User: A glutamate on one strand of the target, a putative quinol monooxygenase from Hyphomicrobiales, sits beside a cluster of hydrophobic side chains. How does this nanobody meet it?

Target: MSTVSPADGQAFVVIAQFQVKPGSLDAFLDAARDDAMHSLVDEPGCRQFDIIRPAGMDDTVIFYEVYDRREDFDAHLETPHLARFRKAFPALILEERPVLFSVRHYPLQRRMHT

Starting nanobody: QVQLQESGGGLVQAGGSLRLSCAASGNTYAIYDVGWYRQAPGKEREFVAAIYLFGSTKYADSVKGRFTISRDNAKNTVYLQMNSLKPEDTAVYYCASLSNDYWGQGTQVTVSS

Here is the predicted structure of the unmutated complex.
């Protein structure tokens, strides 16, 4: 068994999937957007946070999240915006699927600058 | 190398309680999506409970209201609190990382009448 460890320049990727309760999609997307927007604005290590609705899967939502490093995802877990999402979402979903921890093989990320 | 190790099994009278632990060694992230499964002699392994990265939980109908899954990230450990145990809960209990398909070695739970 192996643990995913990004090579130098590869971003760390988190893929999450939820099945949302019928009638709760708008509320779920509002909560998810709050988490995504604050992640992009307040977390220097969050490069991308996509909220994806797969075609043909009406109440399925996928998060595609990209961080500079694994430690930046660890920091995300401690944020107030994720805490707000964690409070809001359990009443809105039928299922949370196991997360896929991944590396972005391509493209490589650019170095961070101050 | 990541390993999961169950503990806390044993012999308990019906109506009693046990708390199982699933500790991950090596990789602190192995406990983010953890499921508990059990297998009684002569039966197929069955799902018991799961806890996911964002904190939602799922339970088999046979254990709802009696079992509670929880996670302590600082200790890199997932717990299964088992209350109101019945003889039908007798099995080997396994924890598994659902993201990476790691399995523990199992811990025996025996509930006597």
């Amino acid at each position: 068994m192996s643990t995913v460890s990004p090579a130098d320049g590869q971003a760390f990727v988190v893929i999450a999937q939820f099945q949302v309760k019928p009638g709760s999609l708008d509320a779920f997307l509002d909560a998810a957007r709050d988490d995504a927007m604050h992640s992009l604005v307040d977390e220097p290590g969050c490069r991308q946070f996509d909220i994806i609705r797969p075609a043909g899967m009406d109440d399925t939502v996928i998060f595609y999240e990209v961080y500079d490093r694994r430690e930046d995802f660890d920091a995300h877990l401690e944020t107030p915006h994720l805490a707000r999402f964690r409070k809001a979402f359990p009443a809105l979903i039928l299922e949370e699927r196991p997360v896929l921890f991944s590396v972005r093989h391509y493209p490589l990320q650019r170095r961070m600058h101050t | 190398q990541v390993q999961l190790q169950e503990s806390g099994g044993g012999l308990v009278q019906a109506g009693g309680s046990l708390r199982l632990s699933c500790a991950a060694s090596g990789n602190t992230y192995a406990i983010y999506d953890v499921g508990w499964y059990r297998q009684a002699p002569g039966k197929e392994r069955e799902f018991v409970a799961a806890i996911y990265l964002f904190g939602s939980t799922k339970y088999a109908d046979s254990v709802k209201g009696r079992f509670t899954i929880s996670r302590d990230n600082a200790k890199n450990t997932v717990y299964l609190q088992m209350n109101s145990l019945k003889p039908e809960d007798t099995a080997v209990y396994y924890c598994a990382s659902l993201s990476n398909d790691y399995w523990g070695q199992g811990t025996q739970v025996t509930v006597s009448s």

Expert: That glutamate is target E96, and the nanobody reaches both it and the hydrophobic pocket through CDR2. Numbering is sequential along each chain, with no antibody scheme. Every structure and effect on binding described here comes from computation rather than measurement. Each design is compared with the baseline, the best so far, beginning with the starting sequence.

User: G55 in CDR2 only grazes target E96. What does G55->L do?

Expert: Predicted affinity decreases, and the nanobody cannot be placed reliably. The loop may need glycine's small size or backbone freedom.

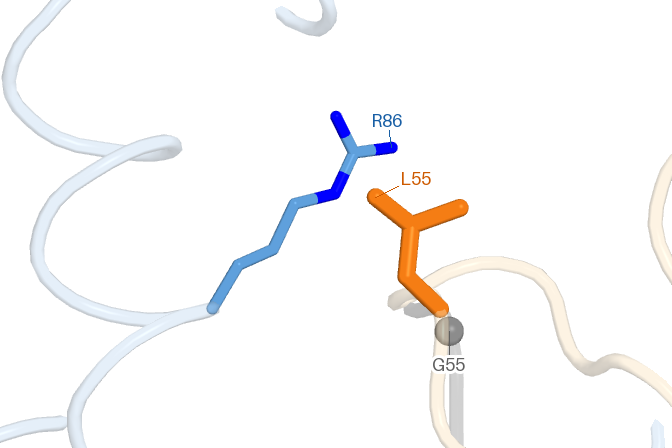
G55->L near target R86, with the old side chain gray, the new one orange and target residues blue. These views use one predicted model apiece and draw its polar contacts as dashes; the text goes by what most predictions agree on, which may be fewer bonds.

User: D101 in CDR3 has no lasting target contact. What about D101->S?

Expert: Predicted binding is essentially unchanged. Serine also stays clear of the target, which suggests the charge is dispensable. The baseline keeps aspartate.

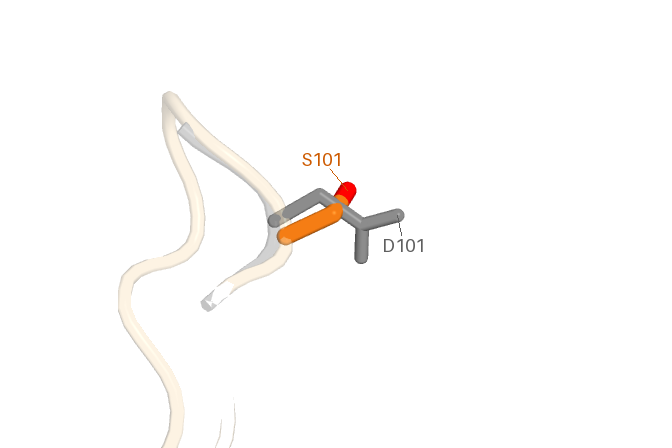
D101->S, with no target residue close enough to draw.

User: Y52 in CDR2 lies against target E96, R97 and P98. How does Y52->I fare?

Expert: The design is expected to be a weaker binder, with no dependable placement. A branched isoleucine probably cannot cover this stretch as the flat ring does.

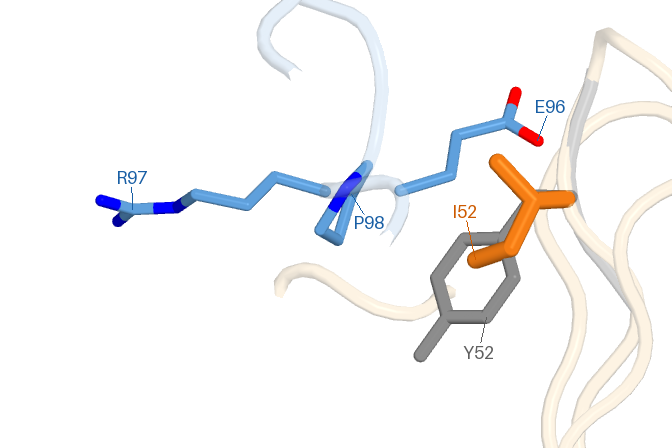
Y52->I laid onto the earlier pose, with target E96, R97 and P98.

User: F54 in CDR2 sits among target A16, F18, L82, F85 and F89, with a backbone hydrogen bond to E96. And F54->Y?

Expert: Predicted affinity holds about level, so phenylalanine stays. Tyrosine keeps those contacts, reaches target F63 and adds hydrogen bonds to E65 and, through the backbone, R86. The cost of burying a hydroxyl may cancel the gain.

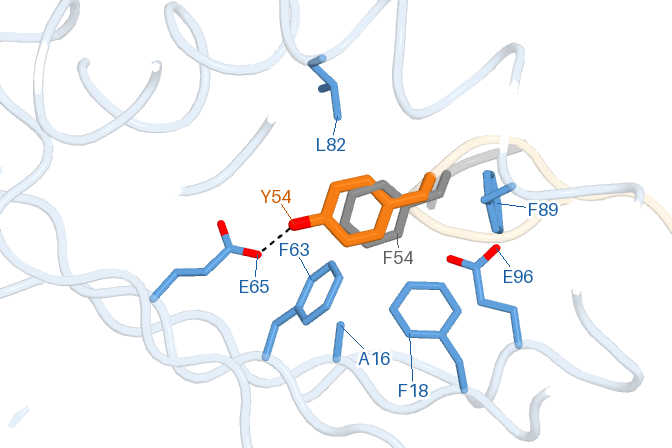
F54->Y among target A16, F18, F63, E65, L82, F89 and E96.

User: Its neighbor L53 touches target F73 and V99, with backbone hydrogen bonds to R86 and E96. What follows from L53->R?

Expert: The modelled interface deteriorates sharply, and no trustworthy arrangement emerges. A long, charged side chain likely suits this nonpolar patch poorly.

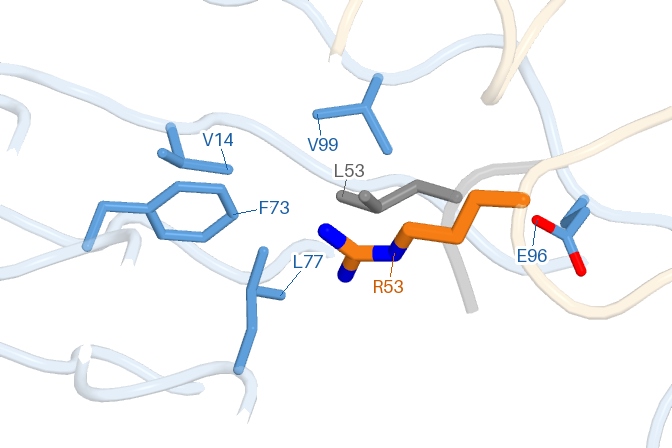
L53->R with target V14, F73, L77, E96 and V99.

User: Back at the binder's noncontacting D101, what does D101->E do?

Expert: It is predicted to impair binding, and the placement becomes uncertain. The charge is the same and serine is tolerated, so the contacts offer no explanation.

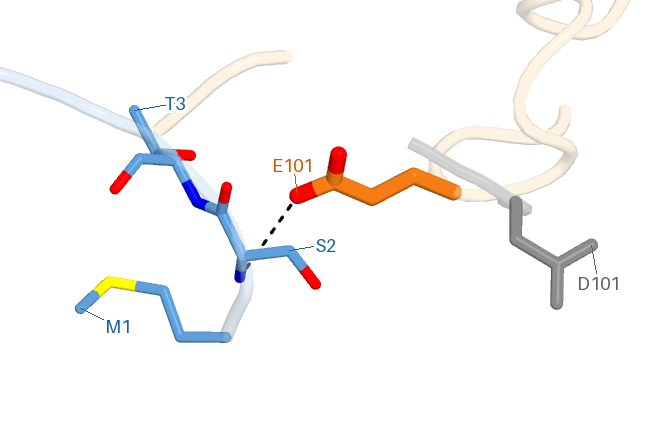
D101->E near target M1, S2 and T3.

User: What about F54->M, replacing the binder's ring in the hydrophobic pocket?

Expert: The modelled interface improves, and this becomes the baseline. Methionine keeps target L82, F85, F89 and the backbone bond to E96, adds R86, and gives up A16 and F18. Binder L53 loses target F73, while binder S56 leans on E96 but loses its backbone bond there and its contact with F89. A flexible, nonpolar chain may fit more comfortably than a rigid ring.

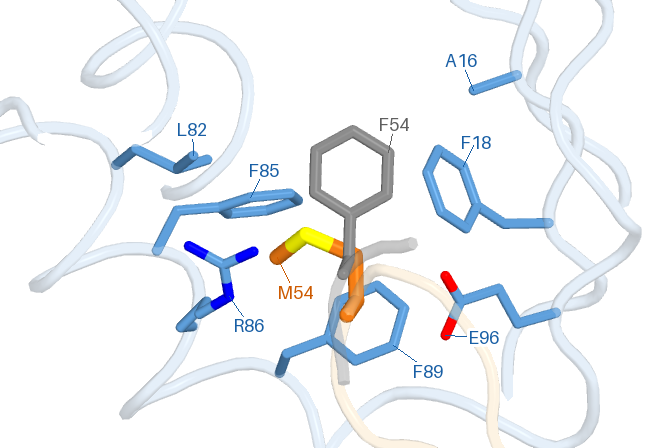
F54->M among target A16, F18, L82, F85, R86, F89 and E96.

User: And Y52->Q, where the binder's tyrosine covers target E96 through P98?

Expert: Predicted affinity decreases. Glutamine makes no stable contact and the nanobody shifts. Binder T28 and Y32 gain hydrogen bonds to target R70, and binder L53 regains target F73, but binder D33 leaves target E96, P98 and V99. The ring seems to steady this baseline's pose.

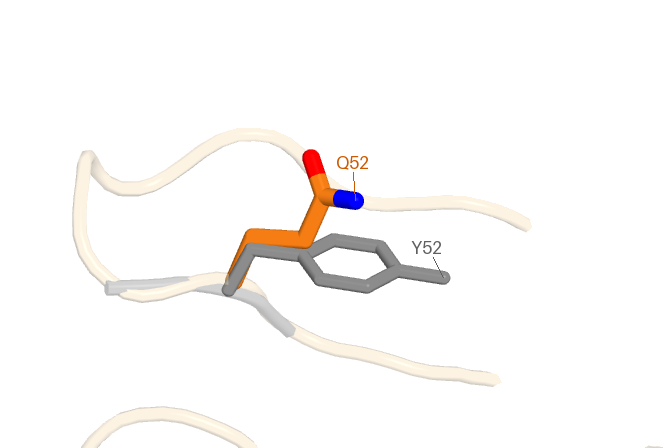
Y52->Q with the old binder laid onto the new pose and no target residue close enough to draw.

User: D33 in CDR1 touches target P98, hydrogen-bonds to the V99 backbone and lies near E96. What does D33->S do?

Expert: This design is expected to be a stronger binder, and S33 joins M54 in the baseline. Serine preserves the P98 and V99 interactions, while binder L53 and M54 recover target F73 and F18, respectively. The likely benefit is keeping a hydrogen bond while removing repulsion between two nearby carboxylates.

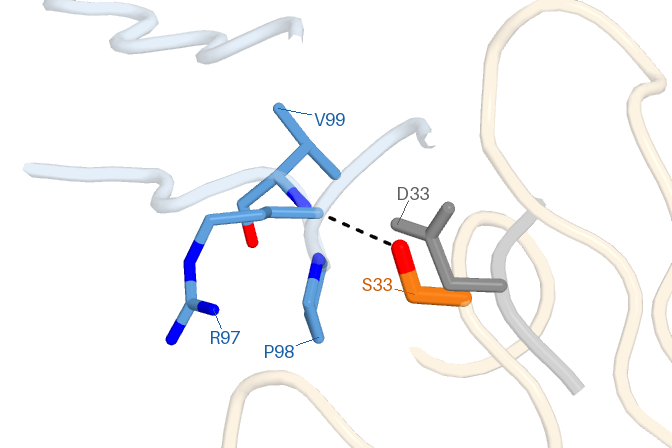
D33->S beside target R97, P98 and V99.

User: Y32 in CDR1 contacts target L77 and F101, and S56 in CDR2 hydrogen-bonds to target E96. How about Y32->W with S56->R?

Expert: Together they are predicted to impair binding. Tryptophan adds target F73 and D74. Arginine forms salt bridges with target E95 and E96 and reaches I93 and the L94 backbone. However, binder S33 loses target P98 and V99, and binder L53 loses its backbone bond to target R86. The added bulk may displace useful contacts, though neither edit can be singled out.

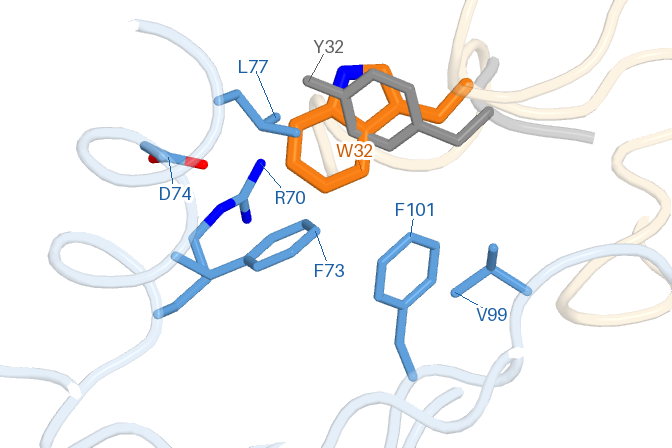
Y32->W with target R70, F73, D74, L77, V99 and F101.

User: L98 in CDR3 touches target P98, as does binder Y52 alongside E96 and R97. What happens with Y52->S and L98->V?

Expert: Predicted affinity decreases steeply, leaving no credible placement. Shortening both side chains plausibly removes too much support around the target proline.

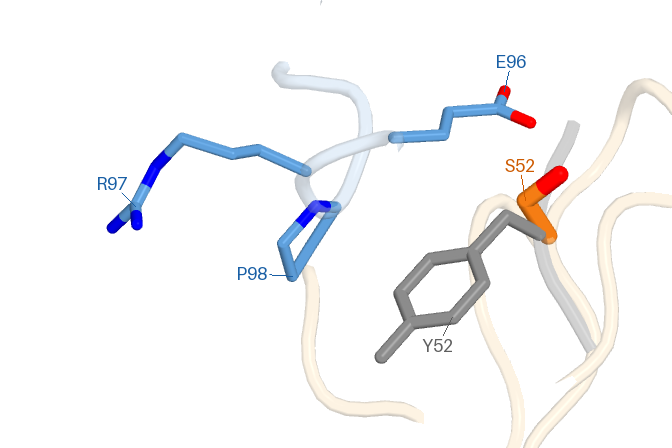
Y52->S laid onto the earlier pose, with target E96, R97 and P98.

User: Binder M54 now meets target F18, L82, F85, R86, F89 and E96. What if M54->Y accompanies Y52->F at the E96 to P98 stretch?

Expert: The modelled interface deteriorates. Phenylalanine keeps its predecessor's partners, while the new tyrosine hydrogen-bonds to target E65 and loses R86. This fits a pocket preference for methionine, but the missing hydroxyl at binder position 52 could also matter.

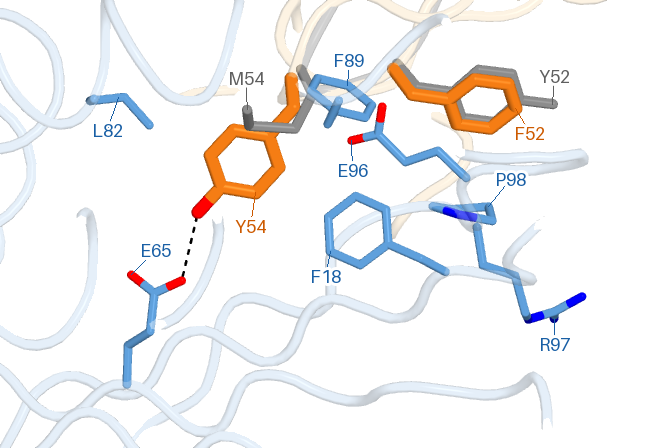
M54->Y and Y52->F with target F18, E65, L82, F89, E96, R97 and P98.

User: Y29 in CDR1 rests against target F12 and F101 and hydrogen-bonds to D74 and the R70 backbone. What about Y29->W, plus L98->V beside target P98?

Expert: A weaker binder is expected. Tryptophan still touches target F12, R70 and F101 but loses both hydrogen bonds, and valine retains P98. Binder L53 also loses its backbone bond to target R86. Losing the tyrosine hydroxyl is a plausible cause, though valine may contribute.

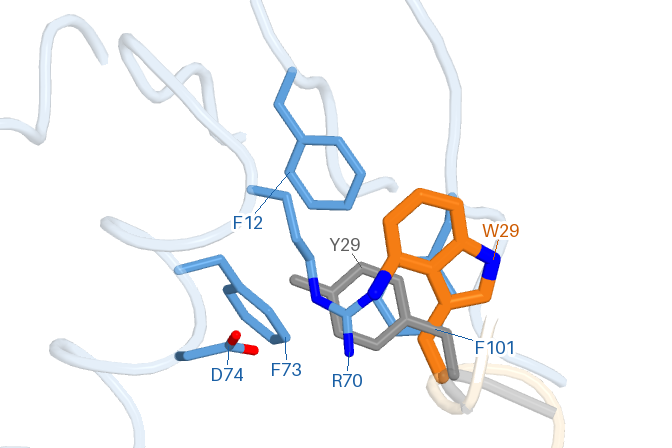
Y29->W among target F12, R70, F73, D74 and F101.

User: T28 in CDR1 hydrogen-bonds to target R70, and Y102 in CDR3 now has no persistent contact. What do T28->S and Y102->F do?

Expert: The modelled interface is about as good as before, and neither edit is kept. Serine preserves the bond and phenylalanine stays disengaged, so the deleted methyl and hydroxyl groups appear to matter little.

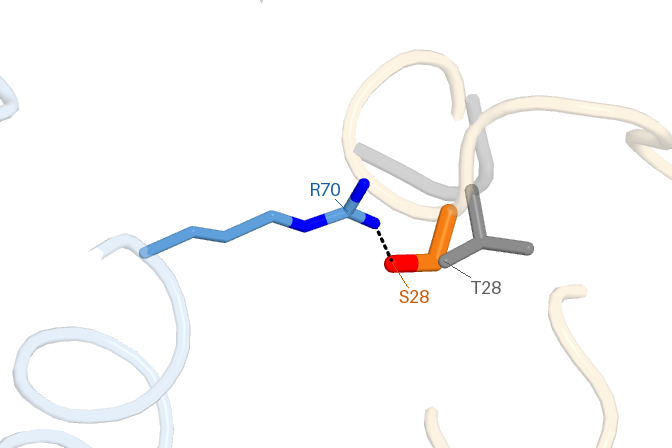
T28->S beside target R70.

User: S99 in CDR3 hydrogen-bonds to the backbone of target V99. How does S99->R fare with M54->Y in the pocket?

Expert: The pair is predicted to impair binding severely. Arginine trades that bond for one to the target P98 backbone and touches P98 and L100. Tyrosine reaches target A16, F63 and E65, while binder L53 loses its backbone bond to target R86. Arginine may be too large for serine's place against the strand, but its effect is not isolated.

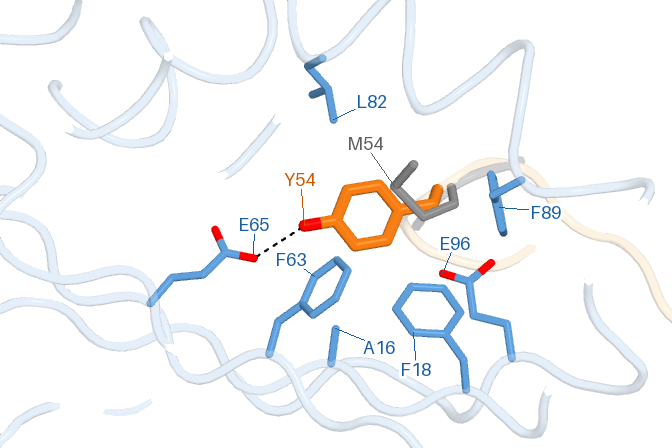
M54->Y among target A16, F18, F63, E65, L82, F89 and E96.

User: N27 in CDR1 just brushes target R70. And N27->S?

Expert: Predicted affinity hardly moves, and the baseline stands. Serine has no regular partner, suggesting that asparagine's glancing contact adds little.

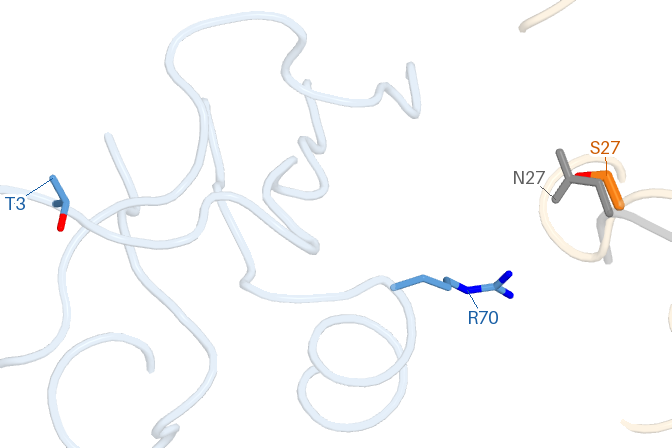
N27->S near target T3 and R70.

User: What about N27->D at that same spot, with Y52->Q against target E96, R97 and P98?

Expert: Predicted affinity increases, and both edits enter the baseline. Aspartate forms a salt bridge with target R70 and touches T3. Glutamine now holds target E96 and P98, although binder M54 loses target F18. The salt bridge is an attractive explanation, since Y52->Q alone is unfavorable. That earlier design still has binder D33, however, so glutamine may also work better alongside S33.

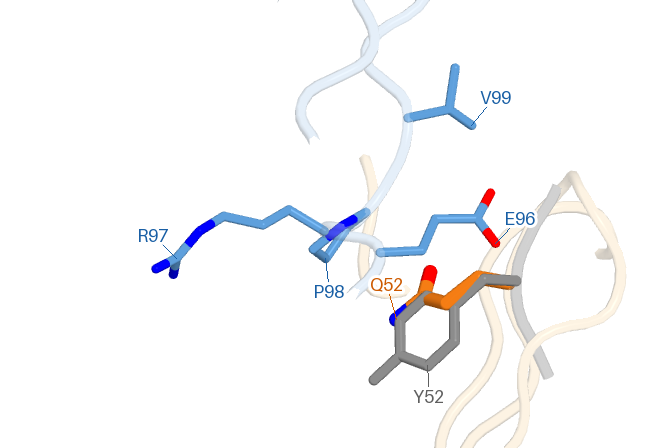
Y52->Q with target E96, R97, P98 and V99.

User: Binder L53 still touches target F73 and V99, with a backbone bond to E96. What does L53->N do?

Expert: A much weaker binder is expected, with no reliable pose. Asparagine is close to leucine in size, so this result and the arginine one together suggest a need for hydrophobic character.

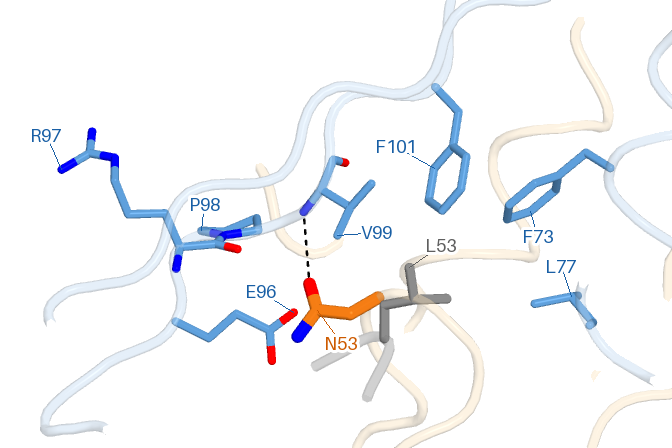
L53->N with target F73, L77, E96, R97, P98, V99 and F101.

User: Binder S33 now touches only target P98, and binder M54 meets target L82, F85, R86, F89 and E96. How about S33->N with M54->F?

Expert: The modelled interface deteriorates greatly. Asparagine keeps target P98 and adds a bond to the V99 backbone, while phenylalanine gains target F18 and loses F85. Two larger side chains may strain the fit, but the contacts do not explain so large a drop.

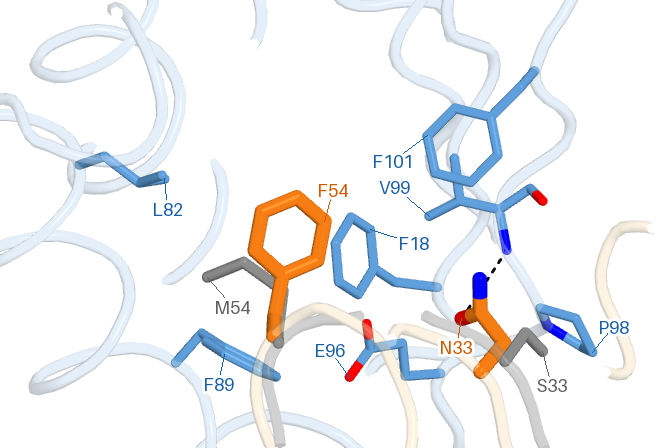
M54->F and S33->N with target F18, L82, F89, E96, P98, V99 and F101.

User: Which design comes out best overall?

Expert: The one carrying N27->D, D33->S, Y52->Q and F54->M. It is expected to be a far stronger binder than the start, and its interface is predicted with confidence.

Final nanobody: QVQLQESGGGLVQAGGSLRLSCAASGDTYAIYSVGWYRQAPGKEREFVAAIQLMGSTKYADSVKGRFTISRDNAKNTVYLQMNSLKPEDTAVYYCASLSNDYWGQGTQVTVSS

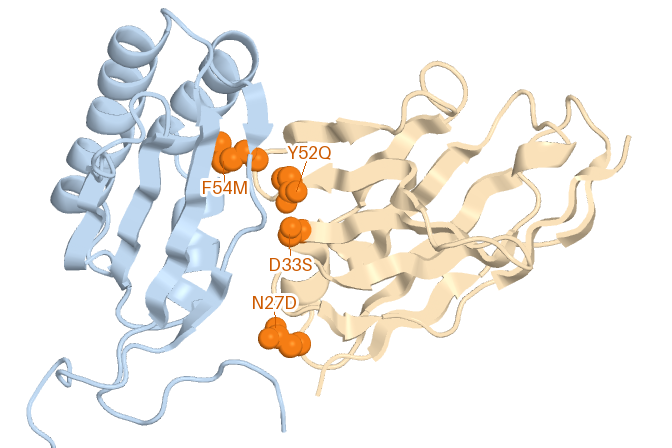
The final complex, with the target pale blue, the binder pale orange and side chains that differ from the start as orange spheres.

User: So what does this target want from a binder?

Expert: The predictions favor a hydrophobic CDR2 tip, with L53 against target F73 and V99, and a flexible M54 among target L82, F85 and F89. Both make backbone hydrogen bonds to target E96. Along the target's E96 to V99 stretch, they favor uncharged binder residues: small serines at 33, 56 and 99, leucine at 98, and glutamine at 52, at least alongside D27 and S33. In CDR1, they favor an acidic D27 facing target R70, Y29 hydrogen-bonding to target D74, and Y32 against target L77 and F101.

They disfavor polar or charged residues at binder position 53, an acid at 33 near target E96, leucine at 55, isoleucine at 52 and glutamate at 101. Designs introducing tryptophan or arginine also fare worse, even when they add contacts, so fit appears to matter more than bulk.